# Side-chain substitutions in a minibinder for ferredoxin-thioredoxin reductase

The starting design is a 79-residue, three-helix minibinder that lays its second and third helices against the catalytic chain of *Synechocystis* ferredoxin-thioredoxin reductase. All structures and binding effects described here, however plausible, are computed rather than measured.

Target sequence: MTSSDTQNNKTLAAMKNFAEQYAKRTDTYFCSDLSVTAVVIEGLARHKEELGSPLCPCRHYEDKEAEVKNTFWNCPCVPMRERKECHCMLFLTPDNDFAGDAQDIPMETLEEVKASMA

Starting design: NKLSYYKEMMKELKELEKLLEGFSKKTAEQALEAARDWIEAGFKSGSKYDMQTMKILMKALLKRAKEIREKRKKKKKKQ

Structure prediction before any mutation:
């Protein structure tokens, strides 16, 4: 295994576990289309690897390192922690029409979406 | 390619707006605000990976919104 692939897979698994535990803790659900869940988790893993923190992947930043330091958009971001508002559609309240019924996502699904984006 | 991405995503945003007219105010506002953020993020980034990410998000919303509208049409058609 290359060191990059090995660390990325560990980080991907860590972000998957975080998302599953956080959804359960907050009574939120993944999107009804798990490809959304997968691409967002992959984005969190990439930011964790590149920046050391899971900065939200669904926003543009002028200076990502400054944003990591101020923490506002580090997942779970302040809007999610305070109001359960996730613009990536990763954590959805049950009354959201886009919420599915899952709080878990197979690792295989993450790997398939990651491969389709390479 | 960022111009092609922007044009496609704006077209999809307009379609999403129409599909969401029958949804709750909270759901529609959150979805449209998120979609506008995705368009900007992919466009300003210009990276292939970020644009693909935002396309996946937009397509999933459109697909689900269409499914919900079709279910509602079936329930209302007998009126």
């Amino acid at each position: 295994m290359t060191s990059s692939d090995t660390q990325n897979n560990k980080t991907l698994a860590a972000m998957k576990n975080f998302a599953e535990q956080y959804a359960k803790r907050t009574d939120t659900y993944f999107c009804s289309d798990l490809s959304v869940t997968a691409v967002v988790i992959e984005g969190l893993a990439r930011h964790k690897e590149e920046l050391g923190s899971p900065l939200c992947p669904c926003r543009h930043y002028e200076d990502k390192e400054a944003e990591v330091k101020n923490t506002f958009w580090n997942c779970p971001c302040v809007p999610m922690r305070e109001r359960k508002e996730c613009h990536c559609m990763l954590f959805l309240t049950p009354d959201n029409d886009f919420a599915g019924d899952a709080q878990d996502i197979p690792m295989e699904t993450l790997e398939e979406v990651k491969a389709s984006m390479a | 390619n960022k111009l092609s991405y922007y044009k496609e995503m704006m077209k999809e945003l307009k379609e999403l707006e129409k599909l969401l007219e029958g949804f709750s105010k909270k759901t529609a506002e959150q979805a449209l605000e998120a979609a506008r953020d995705w368009i900007e993020a992919g466009f300003k980034s210009g990276s292939k990976y970020d644009m693909q990410t935002m396309k996946i998000l937009m397509k999933a919303l459109l697909k689900r919104a269409k499914e919900i509208r079709e279910k509602r049409k079936k329930k209302k058609k007998k009126q």

Binder helix 2 runs across the target loops bearing Arg59, His60, His87 and Met89. Helix 3 lies along the target helix containing Val36 and Val39 and reaches target Met117. Several binder residues, including Phe23, Thr27, Leu61 and Arg64, gather around target Asp97 and Phe98. Each variant is built on the current lead, the best design so far, and compared with it. Target residues are marked as such; all others belong to the binder.

(1) The model suggests that Ala41Gln leaves affinity about where it was. Glutamine reaches target Cys58 and hydrogen-bonds to the backbone of target His60, but contacts also shift elsewhere, with no net benefit. The starting design remains the lead.

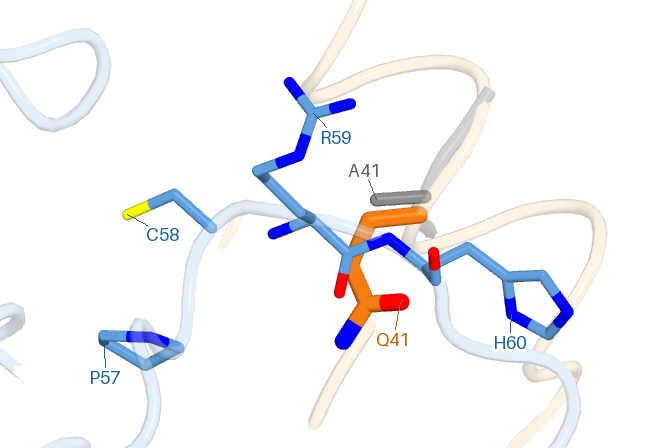
Ala41Gln beside target Cys58, Arg59 and His60, with the old side chain gray, the new one orange and target residues blue. In every panel, a dashed line is a polar contact in that particular model; the text goes by what most predictions agree on, which may be fewer bonds.

(2) Trp38Phe/Thr53Ile renders the binder far less potent in predicted binding and is discarded. Ile53 trades target Val39 for Met117. Phe38 still rests on target Met89, but lacks the ring NH that bonded to the backbone of target His87. That loss may matter, though the two substitutions cannot be separated.

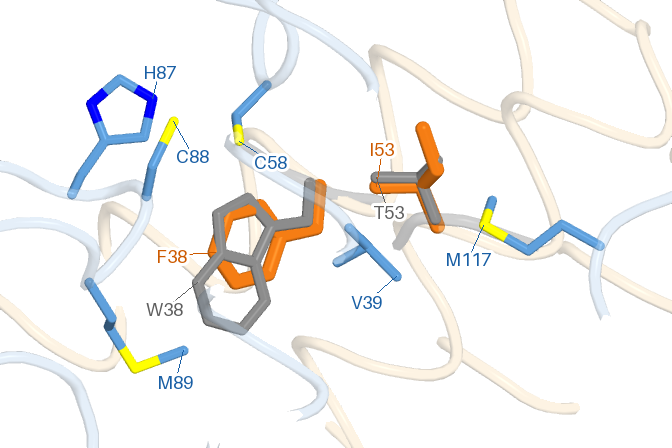
Trp38Phe/Thr53Ile with target Val39, His87, Met89 and Met117.

(3) Against the current lead, Asp37Tyr/Gln52Lys/Leu57Met is predicted to bind better. Tyr37 lies against target Arg59 and His87, replacing a salt bridge and a hydrogen bond. Lys52 adds a hydrogen bond to the backbone of target Ser116. Where leucine touched only target Val36, the longer, flexible Met57 also reaches target Val39 and Cys58. Any of the three may contribute, and all are carried forward.

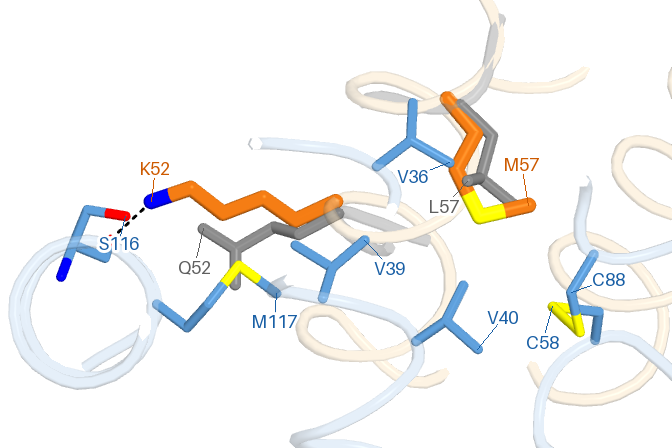
Leu57Met and Gln52Lys with target Val36, Val39, Cys58, Ser116 and Met117.

(4) Tyr37Glu/Met54Gly/Leu61Met is roughly neutral with respect to computed affinity and is not kept. Glu37 restores the salt bridge to target Arg59, Met61 gains target Met89, and Gly54 gives up target Cys58. These effects may cancel, or each may be small.

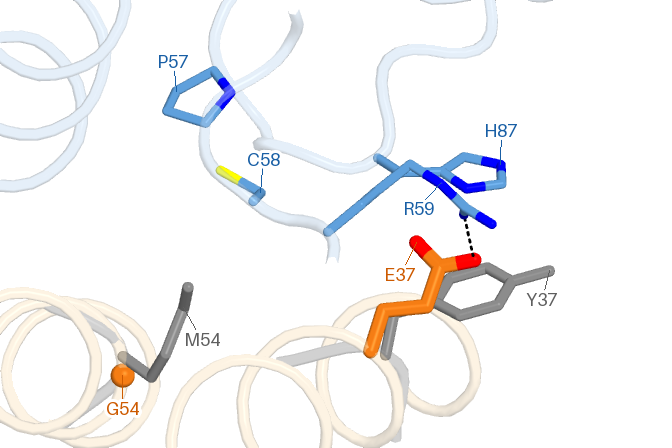
Tyr37Glu and Met54Gly with target Cys58, Arg59 and His87.

(5) Modelling indicates that Glu21Lys/Thr27Ser leaves affinity essentially unchanged, so the lead stands. Position 21 makes no lasting contact with either charge. Ser27 hydrogen-bonds to target Asp97 but, lacking threonine's methyl group, no longer touches target Phe98.

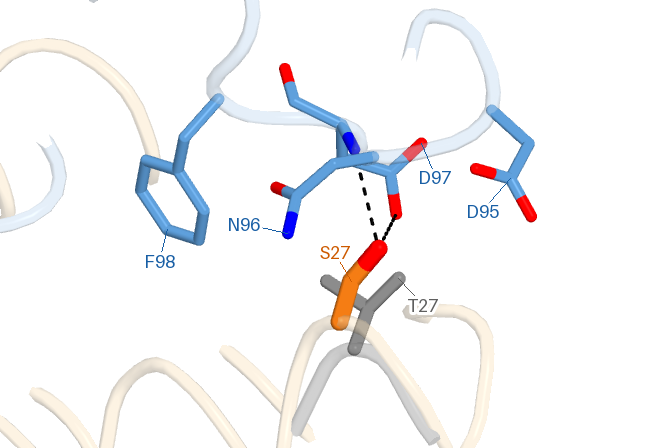
Thr27Ser beside target Asp97 and Phe98.

(6) Phe23Asn/Thr27Arg/Ala60His makes predicted binding much weaker and is dropped. Asn23 hydrogen-bonds to target Asp97, Arg27 forms a salt bridge with it, and His60 bonds to target Asp33. However, positions 20 and 27 both lose target Phe98. The new polar pairs, which must compete with water, may be poor compensation for nonpolar packing.

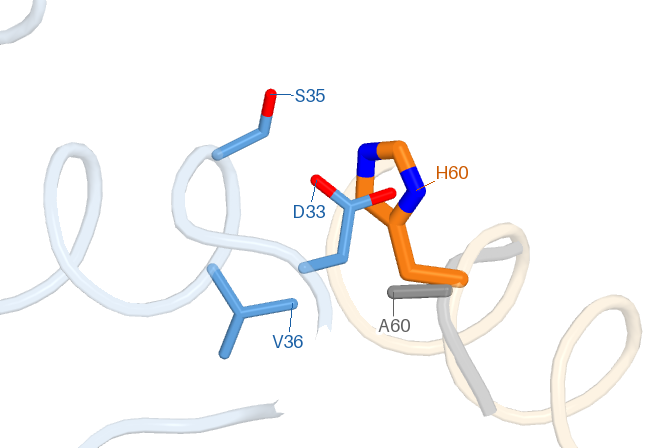
Ala60His beside target Asp33, Ser35 and Val36.

(7) Relative to the current lead, Phe23Met/Met54Gly is computed to bind worse and is set aside. Met23 only grazes target Asp97, where the ring had rested, and Gly54 loses target Cys58. Since variant 4 tolerates Met54Gly, suspicion falls on position 23, although the other substitutions there could have masked a cost.

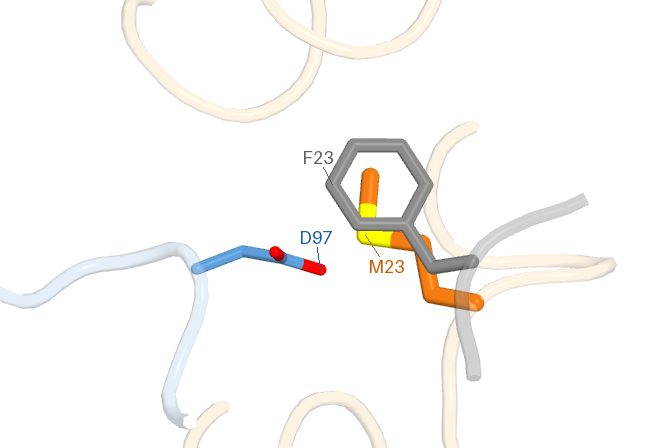
Phe23Met beside target Asp97.

(8) Tyr49Val/Arg64Asn/Ile68Arg reduces predicted affinity and is not adopted. The short Val49 keeps target Arg46 but loses Met117. Asn64 hydrogen-bonds to target Ser32 instead of the Asp97 backbone. A new salt bridge from Arg68 to target Asp97 apparently fails to offset these changes.

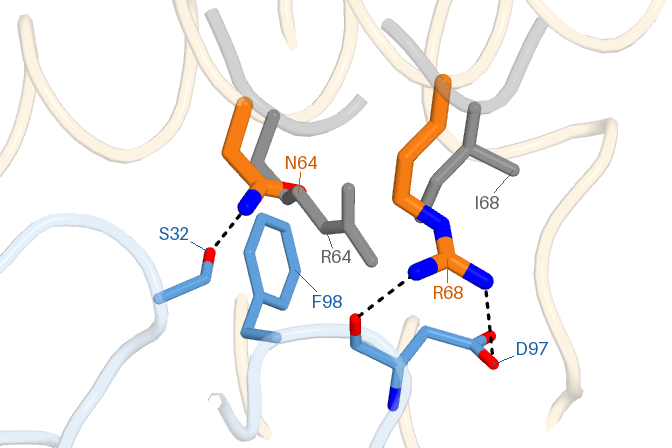
Arg64Asn and Ile68Arg with target Ser32, Asp97 and Phe98.

(9) The model suggests that Trp38His/Leu61Met leaves affinity much as before, and the lead is unchanged. His38 preserves the hydrogen bond to the backbone of target His87 but loses target Met89, which Met61 now touches. Set beside variant 2, this hints that a donor at position 38 matters more than ring size.

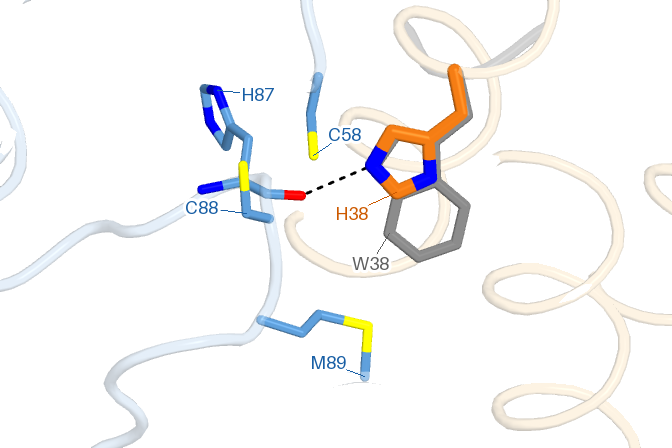
Trp38His with target His87, Cys88 and Met89.

(10) Glu33Lys renders the binder more potent in predicted binding. The glutamate merely brushed target His87, whereas lysine forms a salt bridge with target Glu85. This attraction seems to outweigh the nearby positive charge of target Arg83. Here a single substitution earns the credit, and it joins the lead.

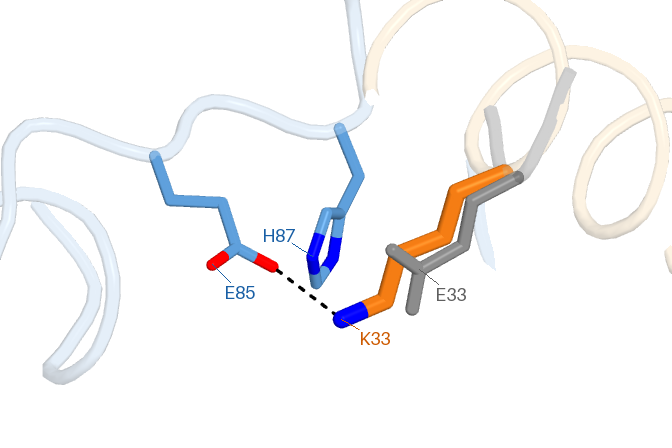
Glu33Lys beside target Glu85 and His87.

(11) Compared with the current lead, Gln30Met/Tyr49Glu/Leu61Met is expected to bind worse and is rejected. Met30 touches target Cys86 but forfeits glutamine's hydrogen bond to target Asn96. Glu49 scarcely reaches target Arg46 and Met117, against which tyrosine lay. Variants 4 and 9 tolerate Leu61Met, making the other two the likelier causes.

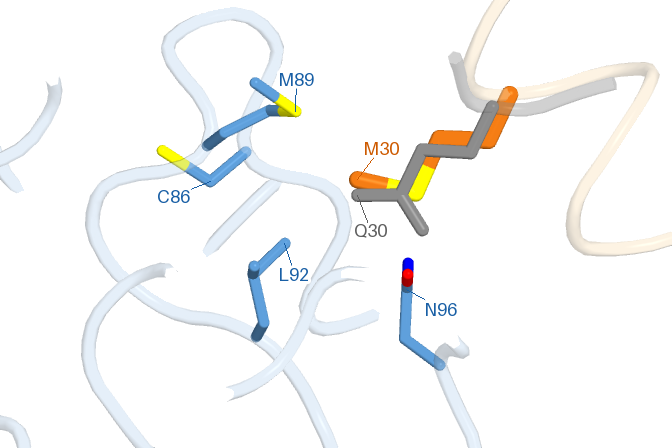
Gln30Met with target Cys86, Met89 and Asn96.

(12) Ala31Met/Arg64Asp lowers computed affinity and is not kept. Met31 adds contact with target Met89, and Asp64 retains a hydrogen bond to target Ser32. The new carboxylate, however, sits against target Asp33, so repulsion in this acidic region is a plausible explanation.

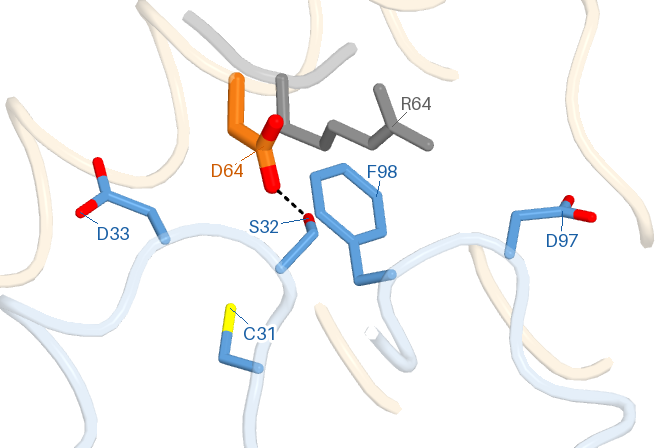
Arg64Asp with target Ser32, Asp33, Asp97 and Phe98.

(13) According to the model, Thr27Ser alone leaves affinity about where it was. As in variant 5, serine gains hydrogen bonding to target Asp97 and loses target Phe98. The exchange appears even, and threonine stays.

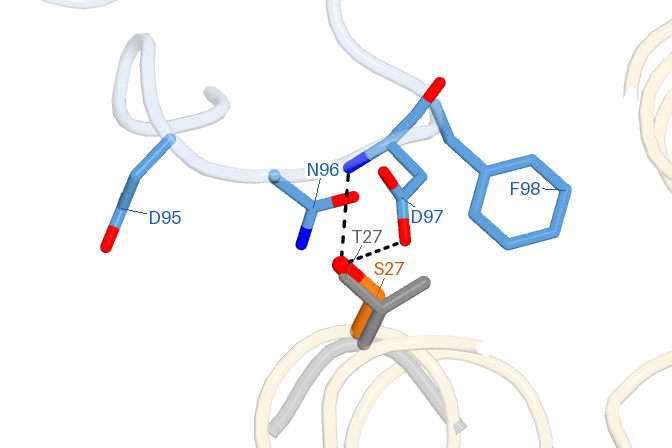
Thr27Ser beside the target loop from Asp95 to Phe98.

(14) Tyr37Leu/Thr53Phe/Ala60Val makes predicted binding neither clearly stronger nor weaker, so the lead holds. Phe53 adds target Pro57, Cys58 and Met117, and Val60 adds target Ser35 and Val36. Meanwhile Leu37 loses target Arg59, and Ile56 and Met57 also shed contacts. The added bulk may simply redistribute the packing.

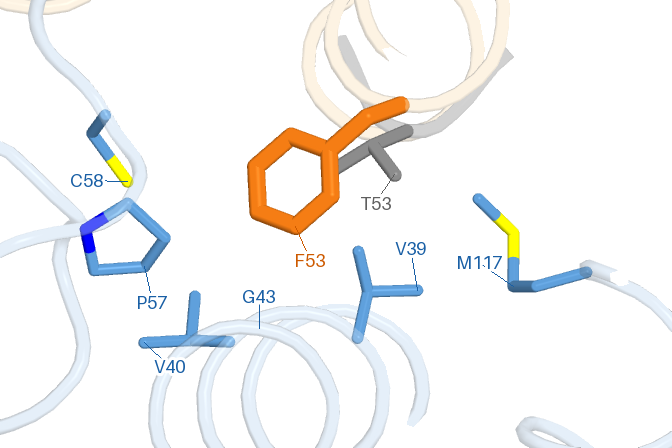
Thr53Phe with target Val39, Pro57, Cys58 and Met117.

(15) Against the current lead, Phe23Pro/Tyr49Glu/Thr53Ile is predicted to bind worse and is discarded. Pro23 loses target Asp97, and Glu49 keeps only a glancing contact with target Arg46. Ile53 touches both target Val39 and Met117, so removal of the two aromatic rings is the more evident, though unproven, cause.

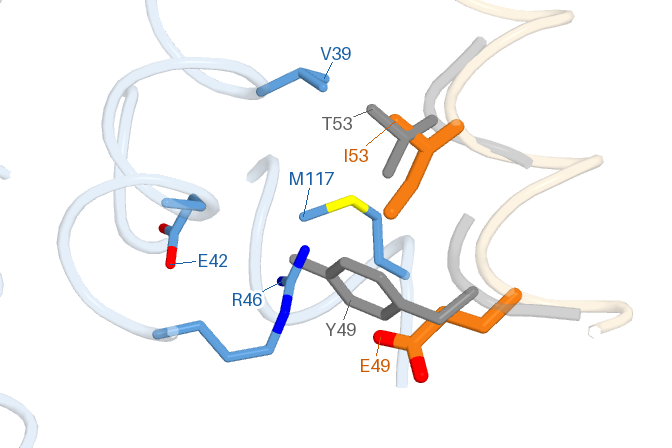
Thr53Ile and Tyr49Glu with target Val39, Glu42, Arg46 and Met117.

(16) Ala41Leu/Lys78Leu enhances predicted affinity, and both substitutions enter the lead. Leu41 keeps alanine's contacts with target Arg59 and His60 and extends to target Cys58. Position 78 has no stable contact before or after, so Leu41 is the likelier contributor. Glutamine reaches the same loop without benefit in variant 1, suggesting that nonpolar character counts as well as length.

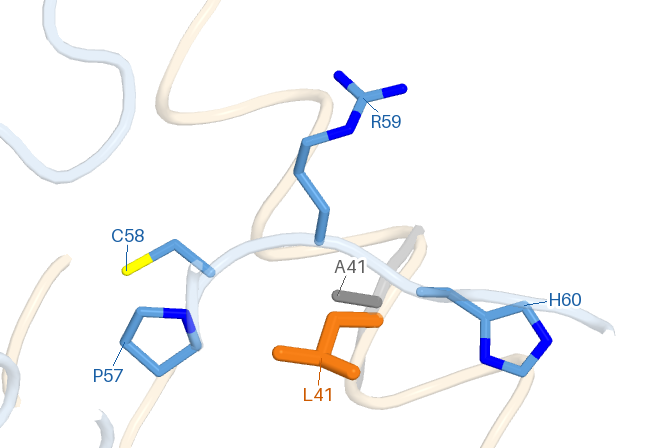
Ala41Leu beside target Cys58, Arg59 and His60.

(17) The model suggests that Tyr37Met leaves affinity little changed, and tyrosine is retained. Methionine covers target Arg59 and His87 without tyrosine's hydrogen bond to the arginine, so that bond appears dispensable.

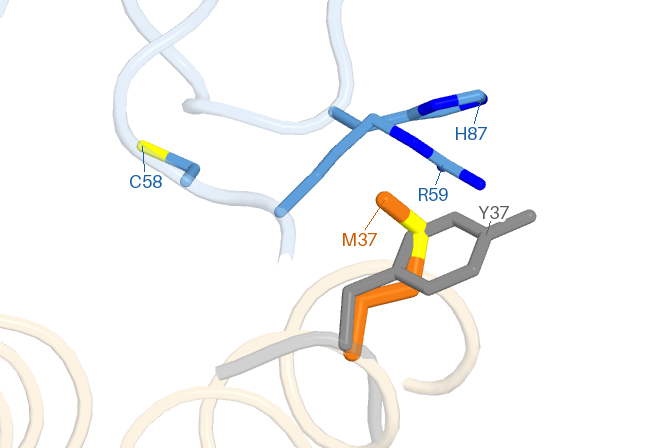
Tyr37Met beside target Arg59 and His87.

(18) Leu41Tyr renders the binder less potent in modelled binding, so leucine stays. Tyrosine touches the same target residues, Cys58, Arg59 and His60, and these contacts do not explain the decline. Thr53 and Ile56 both lose target Val39, perhaps because the larger ring shifts how helix 3 sits.

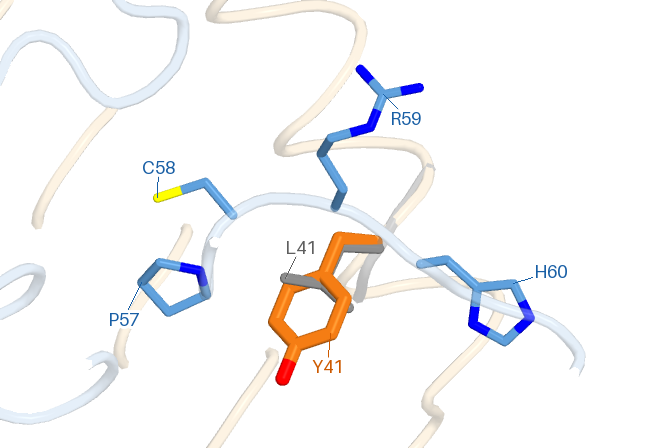
Leu41Tyr beside target Cys58, Arg59 and His60.

(19) Relative to the current lead, Lys33Glu/Met57Ile is computed to bind worse and is dropped. Glu33 loses the salt bridge to target Glu85, reversing variant 10. The shorter, branched Ile57 keeps target Val39 but loses Val36, Val40 and Cys88. Both changes may contribute.

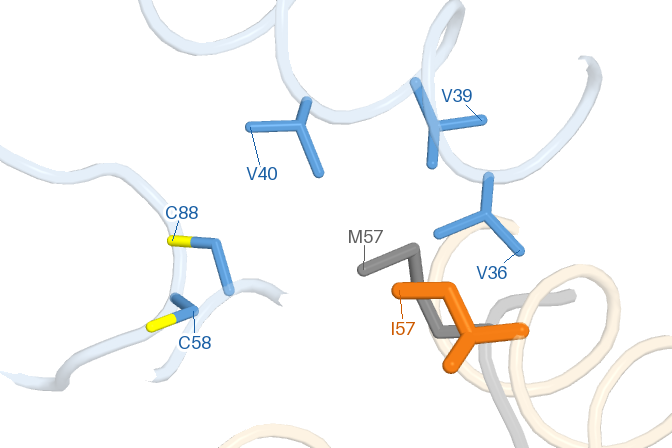
Met57Ile with target Val36, Val39, Val40 and Cys88.

The best design overall is variant 16, which differs from the start by Glu33Lys/Asp37Tyr/Ala41Leu/Gln52Lys/Leu57Met/Lys78Leu. It is predicted to bind far better than the starting design, with a confidently modelled interface.

Final design: NKLSYYKEMMKELKELEKLLEGFSKKTAEQALKAARYWIELGFKSGSKYDMKTMKIMMKALLKRAKEIREKRKKKKKLQ

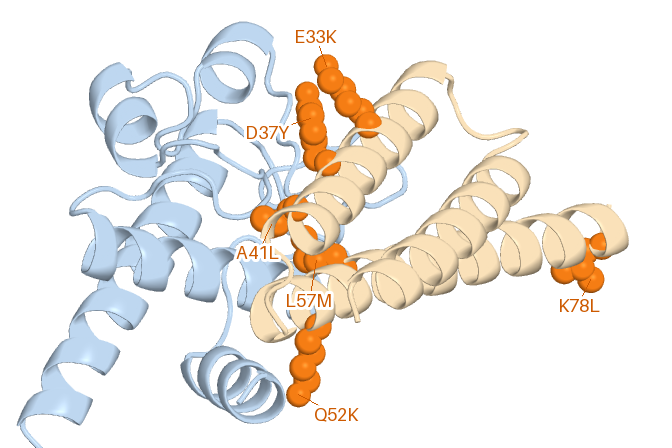
The final complex, with the target pale blue, the binder pale orange and side chains that differ from the start shown as orange spheres.

On binder helix 2, the predictions favor a positive charge at position 33 facing target Glu85, the one gain traced to a single substitution. They also favor a medium-sized nonpolar residue at 41 against target Cys58 to His60, and probably a hydrogen-bond donor at 38 for the backbone of target His87. Position 37 accepts varied side chains, and position 27 takes threonine or serine.

Elsewhere the evidence comes from combined substitutions and is less certain. The predictions favor a flexible methionine at 57 among the target's valines, accompanied by lysine at 52. They also support keeping aromatic rings at 23 and 49, arginine at 64, and nonpolar packing around target Phe98. The changes to avoid are an acid at 33 or 64, a bulky ring at 41, and new polar contacts bought by stripping away several of the packing contacts around target Asp97 and Phe98.